The target was a winged helix-turn-helix transcriptional regulator from Thermomonosporaceae.

Target sequence: MMVELDGEAPLRVQLADLVAARIADGTYPPRTAIPSGAELAAECDVSPRTATEAVKILKARGLVRGVPGKAVIVKADALDVLESTAPEAG

Starting nanobody, numbered sequentially along its chain: EVQLVESGGGTVQPGGSLRLSCEVSGTIFGRTAWGWDRQAPGKQRELVATITRRGHTSYADSVKGRFAISRDKDKNTVYLEMNNLKPEDTAVYYCDVSQRYPDDDDELFSWGQGTQVTVSS

Modelled complex:
């Protein structure tokens, strides 16, 4: 199954926002792994490089961390991070 | 330094209920989340539930709808209400806290000594 990233922002940003939304709605709970970069790239029909860049964006936002030799993990406080960085209404 | 002391464990029959408590003492800094993990004999530790400073909760699929995590800020205490307990819930339950500064990638985890929960038929 594929998810279309057809917005105007760069694909890496759109993918990062998709993953962040899944963290926010509980699809990727705190302290659990997100899909690998290869799995995300395949799901969204984007290059592996785009997925790698999306993960870097998520790390910079404080939402995930990488574990050497292991999957990328959602931080324990990620839902608070998302609340503090949510776009303002209006 | 942060210390965590769990209590409320015990033995119950299947279908029973328990409420675990975790008293947290010491200085908490930065971004913070609390949680409960458990470890059954011969199995790896697994995450059960988390709650953030702002009150966001998350649960393992195996306990959704049966367990509820909550926090009393005034008592600096974290709770785990466990309902409809099953034999597979038998484990040592550990309270934990994670702390980090917002611009730091590293999370500092602290755990308590654990409290035994046994569900026997």
């Amino acid at each position: 199954m594929m998810v279309e990233l057809d917005g105007e922002a760069p694909l890496r940003v759109q993918l990062a926002d998709l993953v962040a939304a899944r963290i926010a709605d509980g699809t990727y709970p705190p302290r659990t792994a997100i899909p690998s970069g290869a799995e995300l790239a395949a799901e969204c029909d984007v290059s592996p490089r785009t997925a790698t860049e999306a993960v870097k964006i998520l790390k910079a936002r404080g939402l995930v961390r990488g574990v050497p030799g292991k999957a990328v993990i959602v931080k324990a406080d990620a839902l608070d991070v998302l609340e503090s960085t949510a776009p303002e209404a209006g | 330094e942060v210390q965590l002391v769990e209590s409320g464990g015990g033995t119950v029959q299947p279908g029973g209920s328990l409420r675990l408590s975790c008293e947290v003492s010491g200085t908490i800094f930065g971004r913070t989340a609390w949680g409960w993990d458990r470890q059954a004999p011969g199995k790896q530790r697994e995450l059960v539930a988390t709650i953030t400073r702002r009150g966001h909760t998350s649960y393992a699929d195996s306990v959704k709808g049966r367990f509820a995590i909550s926090r009393d800020k005034d008592k600096n205490t974290v709770y785990l209400e466990m309902n409809n307990l099953k034999p597979e819930d038998t484990a040592v339950y550990y309270c934990d806290v994670s702390q980090r500064y917002p611009d730091d990638d590293d999370e500092l985890f602290s755990w308590g000594q654990g409290t035994q929960v046994t569900v026997s038929s």

All structures and binding outcomes described here were computed, not measured.

## Mutant 1: positions 52 and 107

The first mutant changed T to I at position 52 (CDR2) and E to D at position 107 (CDR3), and was predicted to bind far more weakly than its parent, the starting design. T52 had hydrogen-bonded to target D80, while E107 had formed a salt bridge with target R65 and a hydrogen bond to the backbone of target A76. The mutant could not be placed reliably. Isoleucine lacks a hydroxyl and aspartate has less reach, so either mutation could have been responsible.

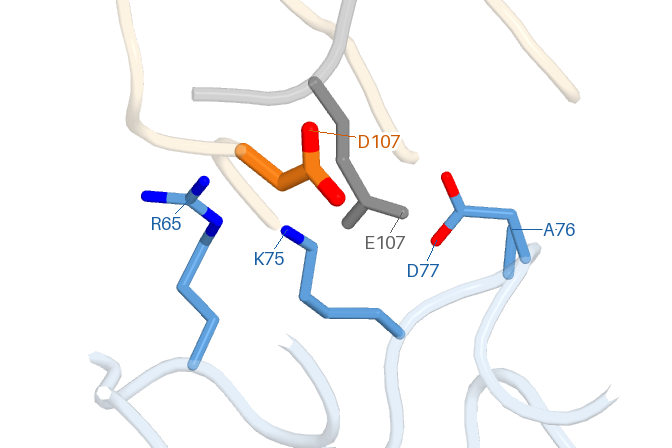
E to D at position 107, with the old side chain gray, the new one orange, and target R65, K75, A76 and D77 blue. These views use one predicted model apiece and draw its polar contacts as dashes; the text follows the consensus of the predictions, so the two can differ.

## Mutant 2: positions 54 and 105

Changing R to N at position 54 (CDR2) and D to E at position 105 (CDR3) was predicted to strengthen binding. N54 kept the backbone hydrogen bond to target D80 and replaced a salt bridge to target E83 with a hydrogen bond. E105 exchanged a salt bridge with target K75 for a hydrogen bond from its own backbone, and reached target R65 and the backbone of target G66. Its extra length plausibly helped. This mutant became the parent.

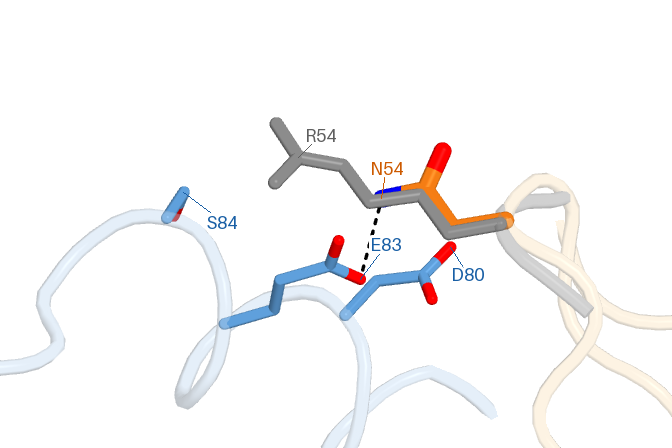
R to N at position 54, beside target D80, E83 and S84.

## Mutant 3: positions 35 and 105

With G to D at position 35 (CDR1) and E to R at position 105, the nanobody was predicted to bind far more weakly. No reliable complex emerged. G35 had made no lasting target contact, whereas E105 had rested against target R65. Arginine might have been repelled there, or aspartate might have fitted poorly in the space left by glycine.

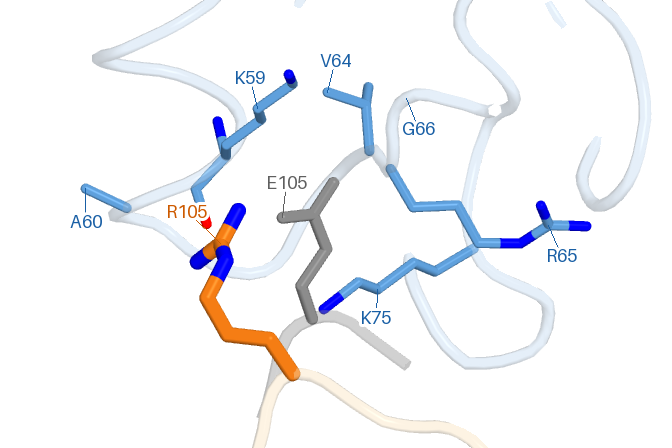
E to R at position 105, overlaid on the parent's pose near target K59, R65, G66 and K75.

## Mutant 4: positions 54 and 107

Pairing N to S at position 54 with E to D at position 107 was predicted to weaken binding greatly. S54 hydrogen-bonded to target D80 but lost target E83. D107 formed a salt bridge with target K75 in place of the bonds to target R65 and A76, and binder D104 and E105 also lost contacts. The shorter acid may have unsettled this stretch of CDR3.

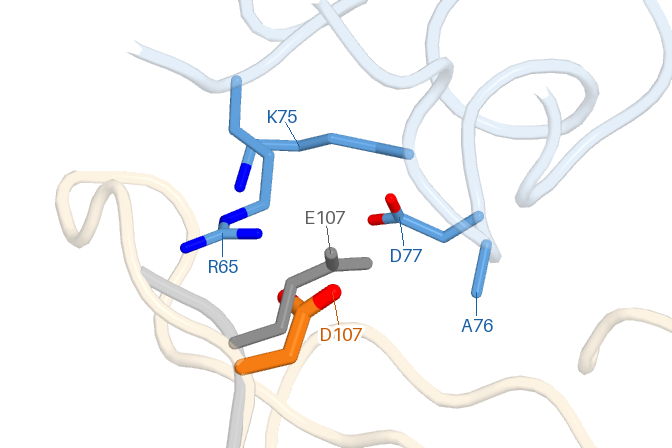
E to D at position 107, among target R65, K75, A76 and D77.

## Mutant 5: positions 33 and 109

A mutant carrying A to L at position 33 (CDR1) and F to I at position 109 (CDR3) was predicted to bind far more weakly. In the parent, A33 sat against target A76 and F109 against target R31. The mutant's placement was uncertain, but leucine may have overfilled a tight space, and isoleucine lacks the flat ring that suits packing against arginine.

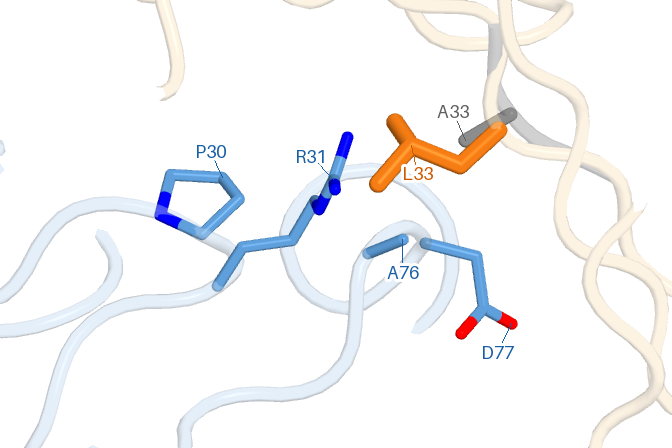
A to L at position 33, overlaid on the parent's pose near target P30, R31, A76 and D77.

## Mutant 6: positions 96 and 100

Two CDR3 mutations, D to N at position 96 and R to N at position 100, were predicted to strengthen binding. Each removed a salt bridge, from D96 to target R31 and from R100 to target D77, leaving only glancing contacts. However, R100 had also held a positive charge close to target K75, and relieving that repulsion may have outweighed the losses. Binder A33 gained contact with target D77, as did E105 with target K59. Both mutations were carried forward.

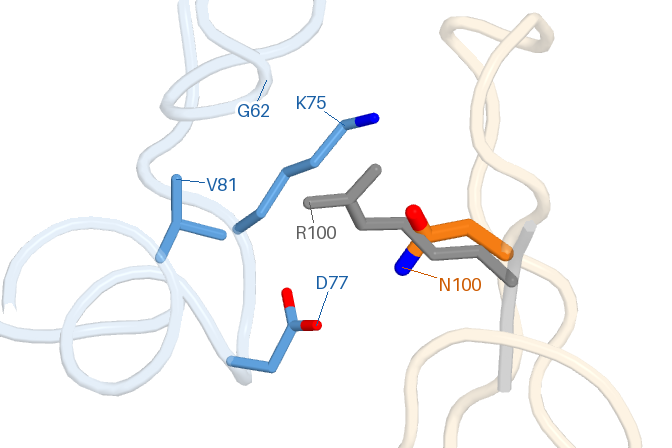
R to N at position 100, with target G62, K75, D77 and V81.

## Mutant 7: positions 32 and 105

Predicted binding was essentially unchanged by T to V at position 32 (CDR1) and E to K at position 105, so the parent stayed. Either residue at 32 only grazed the target. K105 lost all of the glutamate's steady contacts, including a salt bridge with target K59. The contacts did not explain this tolerance, which suggested that charge reversal alone had not undone mutant 3.

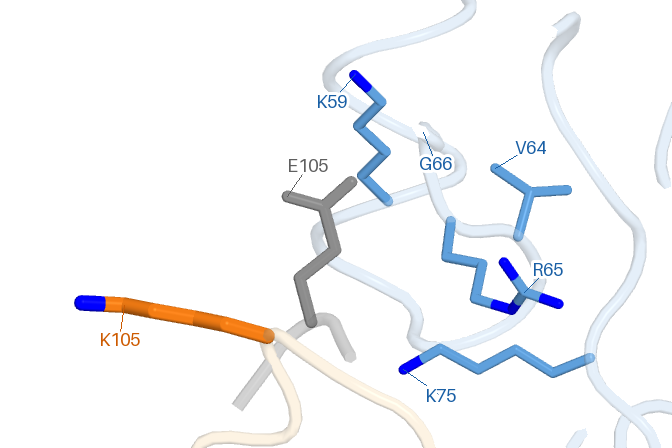
E to K at position 105, near target K59, R65, G66 and K75.

## Mutant 8: positions 31 and 98

After R to Q at position 31 (CDR1) and S to F at position 98 (CDR3), the nanobody was predicted to bind more weakly. Binder R31 had formed a salt bridge with target D77 and a hydrogen bond to the backbone of target G62; glutamine kept neither. F98 pressed against target R31 and A76, where serine had only brushed the latter, and binder D104 and E105 lost contacts. The bulky ring may have displaced CDR3, though its effect was not isolated.

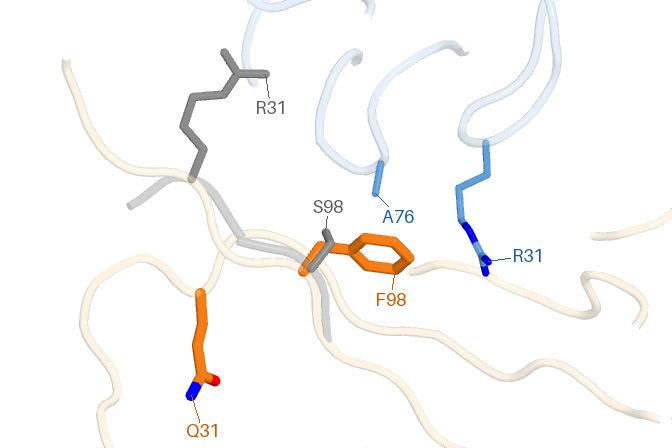
R to Q at position 31 and S to F at position 98, with the parent overlaid on the new pose beside target R31 and A76.

## Mutant 9: positions 53 and 100

The mutant with R to E at position 53 (CDR2) and N to S at position 100 was predicted to bind about as tightly as the parent, and was not kept. Residue 53 bonded to target D80 through its backbone in both designs, which probably made its charge unimportant. S100 gained a hydrogen bond to target K75 while binder E105 lost one, perhaps an even trade.

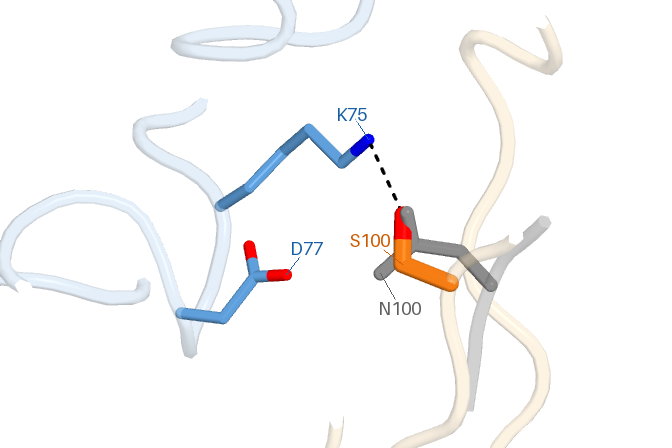
N to S at position 100, beside target K75 and D77.

## Mutant 10: positions 33 and 107

Introducing A to W at position 33 and E to W at position 107 was predicted to weaken binding severely, leaving no dependable model of the complex. Tryptophan was probably too large for the space A33 occupied against target A76 and D77. At 107, it could not reproduce the glutamate's salt bridge with target R65.

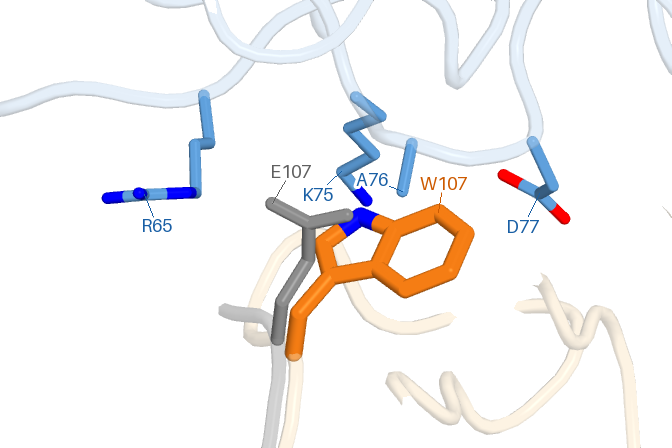
E to W at position 107, overlaid on the parent's pose near target R65, K75, A76 and D77.

## Mutant 11: positions 56 and 104

Changing H to N at position 56 (CDR2) and D to E at position 104 (CDR3) made little difference to predicted binding, and the parent was retained. Like histidine, N56 touched target L79 and hydrogen-bonded to target E83, and it also bonded to target D80. Residue 104 kept its backbone hydrogen bond to target K75. Both replacements apparently did the same jobs as the originals.

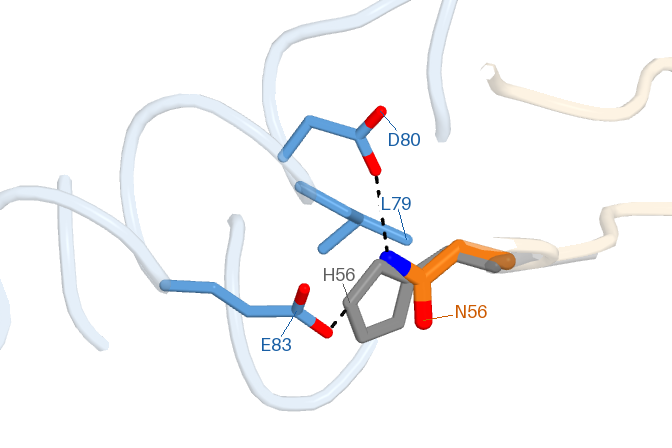
H to N at position 56, with target L79, D80 and E83.

## Mutant 12: positions 54 and 56

Together, N to V at position 54 and H to K at position 56 were predicted to weaken binding. V54 still engaged target D80 and K56 still touched target L79, but both hydrogen bonds to target E83 disappeared, a likely cause of the decline. Lysine formed no salt bridge despite the nearby acids, a reminder that opposite charges also need suitable geometry.

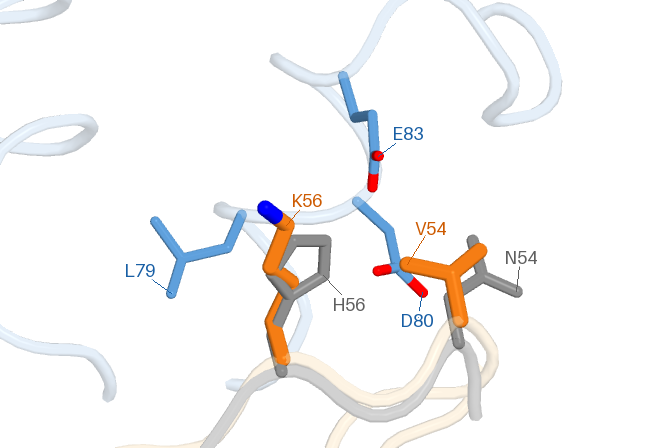
N to V at position 54 and H to K at position 56, near target L79, D80 and E83.

## Mutant 13: positions 54 and 98

With N to R at position 54 and S to V at position 98, the nanobody was predicted to bind more tightly. Restoring R54 recovered the salt bridge with target E83, and V98 settled against target A76, although binder E105 lost its salt bridge with target K59. A compact hydrophobic side chain suits an alanine's methyl group, so either mutation could have supplied the gain. This became the new parent.

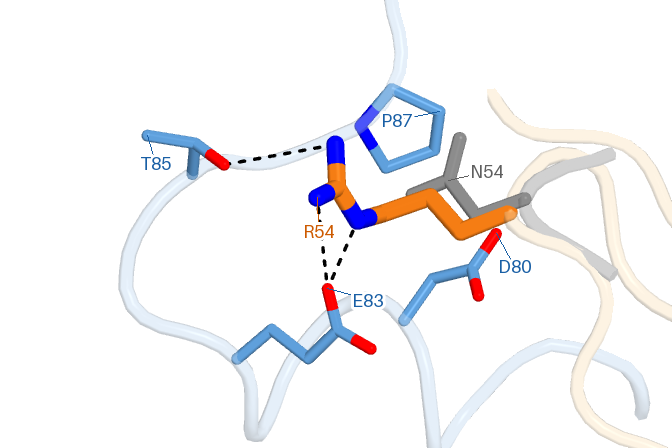
N to R at position 54, with target D80, E83, T85 and P87.

## Mutant 14: positions 31 and 105

Predicted binding held steady after R to I at position 31 and E to D at position 105, and neither was adopted. I31 lost the arginine's bonds to target G62 and D77, but also its unfavorable closeness to target K75. D105 kept only its backbone hydrogen bond to that lysine. New contacts from binder T32 and N100 to target D77 may have compensated.

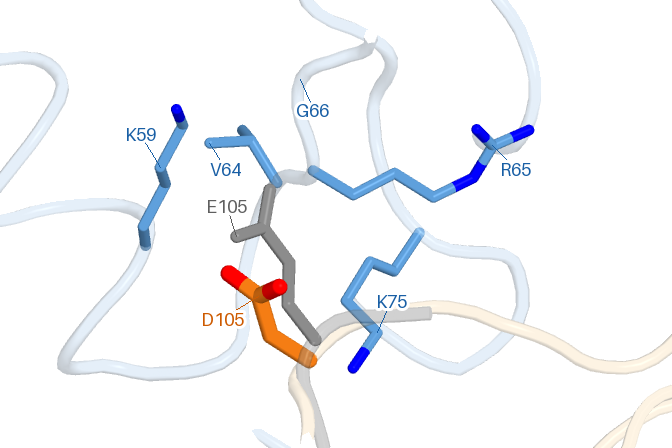
E to D at position 105, beside target K59, R65, G66 and K75.

## Mutant 15: positions 28 and 33

Two CDR1 mutations, I to V at position 28 and A to L at position 33, were predicted to weaken binding greatly. The mutant had no convincing bound arrangement. Since I28 had made no stable target contact and mutant 5 also carried L33, crowding against target A76 and D77 was the likeliest explanation.

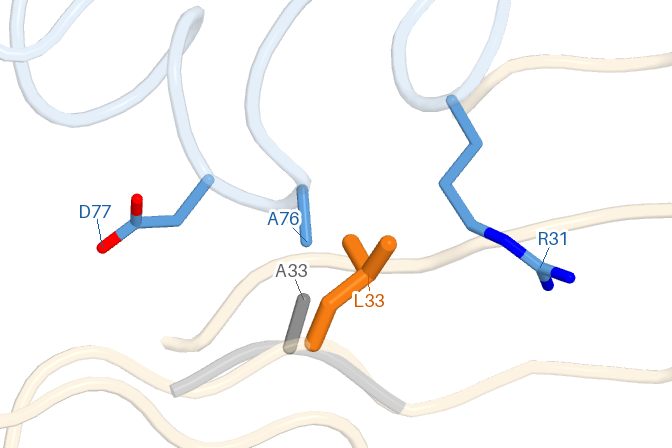
A to L at position 33, near target R31, A76 and D77.

## Mutant 16: positions 28 and 33

A mutant combining I to Y at position 28 with A to P at position 33 was predicted to bind far more weakly. Y28 did not engage the target, and P33 preserved contact with target A76 and D77. Binder R31 lost contacts, but mutant 14 had tolerated that, so the contacts explained little. Proline's rigid backbone or tyrosine's bulk may have distorted CDR1.

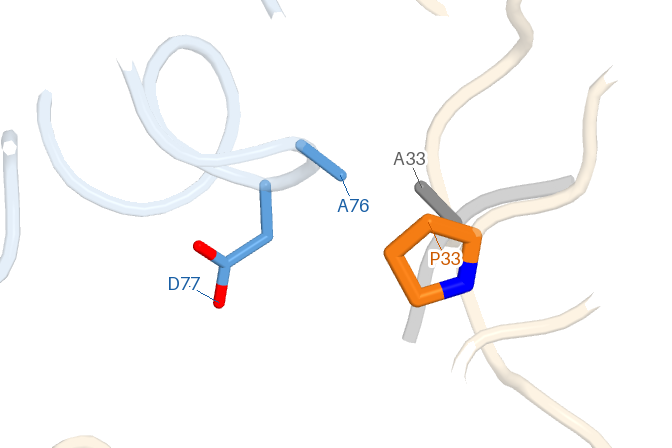
A to P at position 33, beside target A76 and D77.

## Mutant 17: positions 98 and 105

Changing V to A at position 98 and E to D at position 105 was predicted to weaken binding. A98 scarcely reached target A76, D105 only skimmed target R65, and binder R31 lost contacts. Because D105 had been tolerated in mutant 14, the loss of valine's packing was the more probable cause.

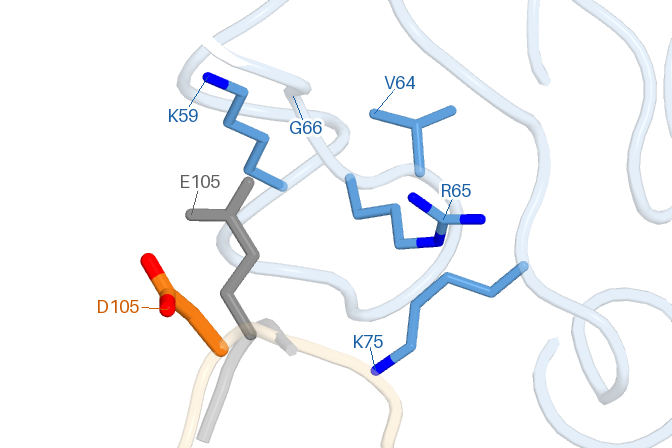
E to D at position 105, with target K59, R65, G66 and K75.

## Mutant 18: positions 50 and 96

With T to R at position 50 (CDR2) and N to D at position 96, the nanobody was predicted to bind far more weakly. Its position on the target was unresolved. T50 and N96 had both lightly touched target R31, with which D96 had paired in earlier parents. Suspicion therefore fell on R50, a large positive side chain introduced beside that target arginine.

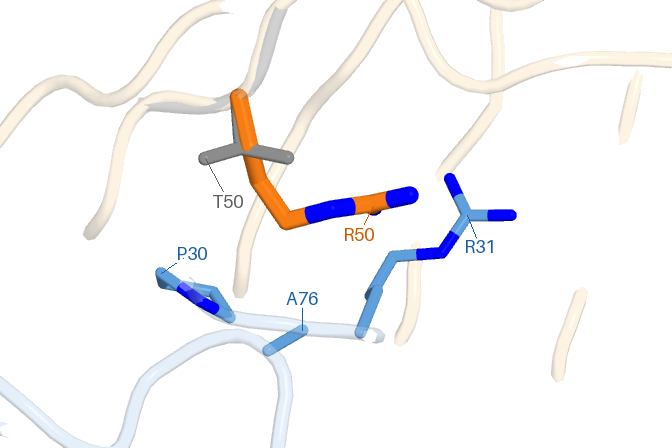
T to R at position 50, overlaid on the parent's pose near target P30, R31 and A76.

## Mutant 19: positions 30 and 107

The combination of G to S at position 30 (CDR1) and E to D at position 107 was predicted to weaken binding. Neither residue at 30 made a lasting target contact. D107 formed salt bridges with both target R65 and K75, yet lost the glutamate's packing against them and its hydrogen bond to the backbone of target A76. Reach therefore seemed to matter as well as charge.

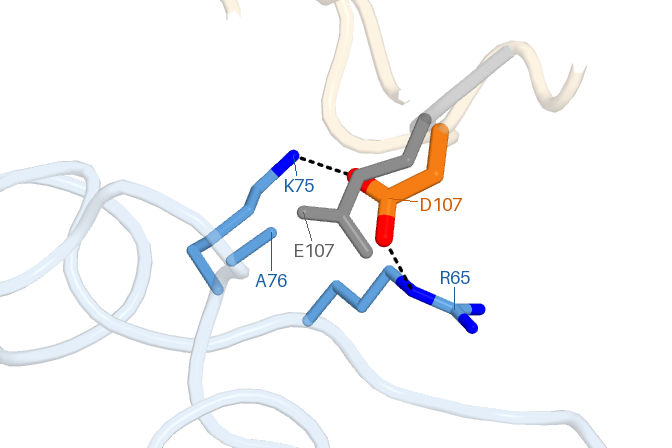
E to D at position 107, among target R65, K75 and A76.

## The resulting design

Mutant 13 was the best overall and was predicted to bind far more tightly than the starting nanobody. With position 54 back to arginine, its net mutations all lay in CDR3: D to N at position 96, S to V at position 98, R to N at position 100 and D to E at position 105.

Final sequence: EVQLVESGGGTVQPGGSLRLSCEVSGTIFGRTAWGWDRQAPGKQRELVATITRRGHTSYADSVKGRFAISRDKDKNTVYLEMNNLKPEDTAVYYCNVVQNYPDDEDELFSWGQGTQVTVSS

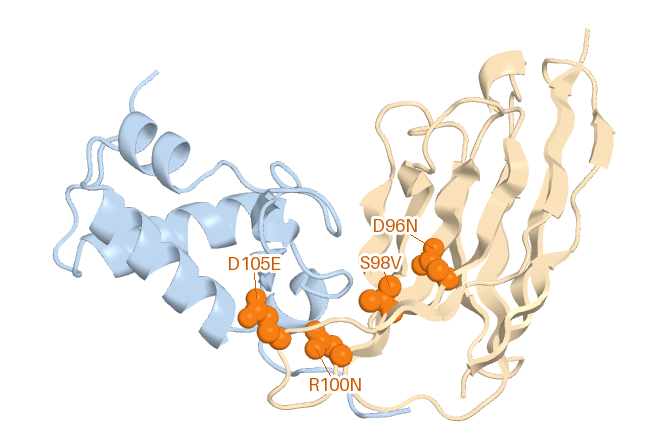
The final complex, with the target pale blue, the binder pale orange and side chains that differ from the start as orange spheres.

The predictions favored a close fit around target A76, with alanine at binder position 33, compact hydrophobic valine at 98, and glutamate at 107 to reach both the target backbone and target R65. Toward target D80 and E83, they favored hydrogen-bonding side chains in CDR2: threonine at 52, arginine or asparagine at 54, and histidine or asparagine at 56. Binder D37, L47 and F109 surrounded target R31 with an acid and nonpolar surfaces, although the first two were never varied. Neutral polar residues were favored as a pair at binder positions 96 and 100, while 31, 53, 104 and 105 tolerated some change.

Because mutations came in pairs, these single-position preferences remained inferences. On that basis, the predictions argued against bulk or proline at binder position 33, arginine at 50, a very small or aromatic residue at 98, a shortened or missing acid at 107, and any CDR2 that let go of target E83.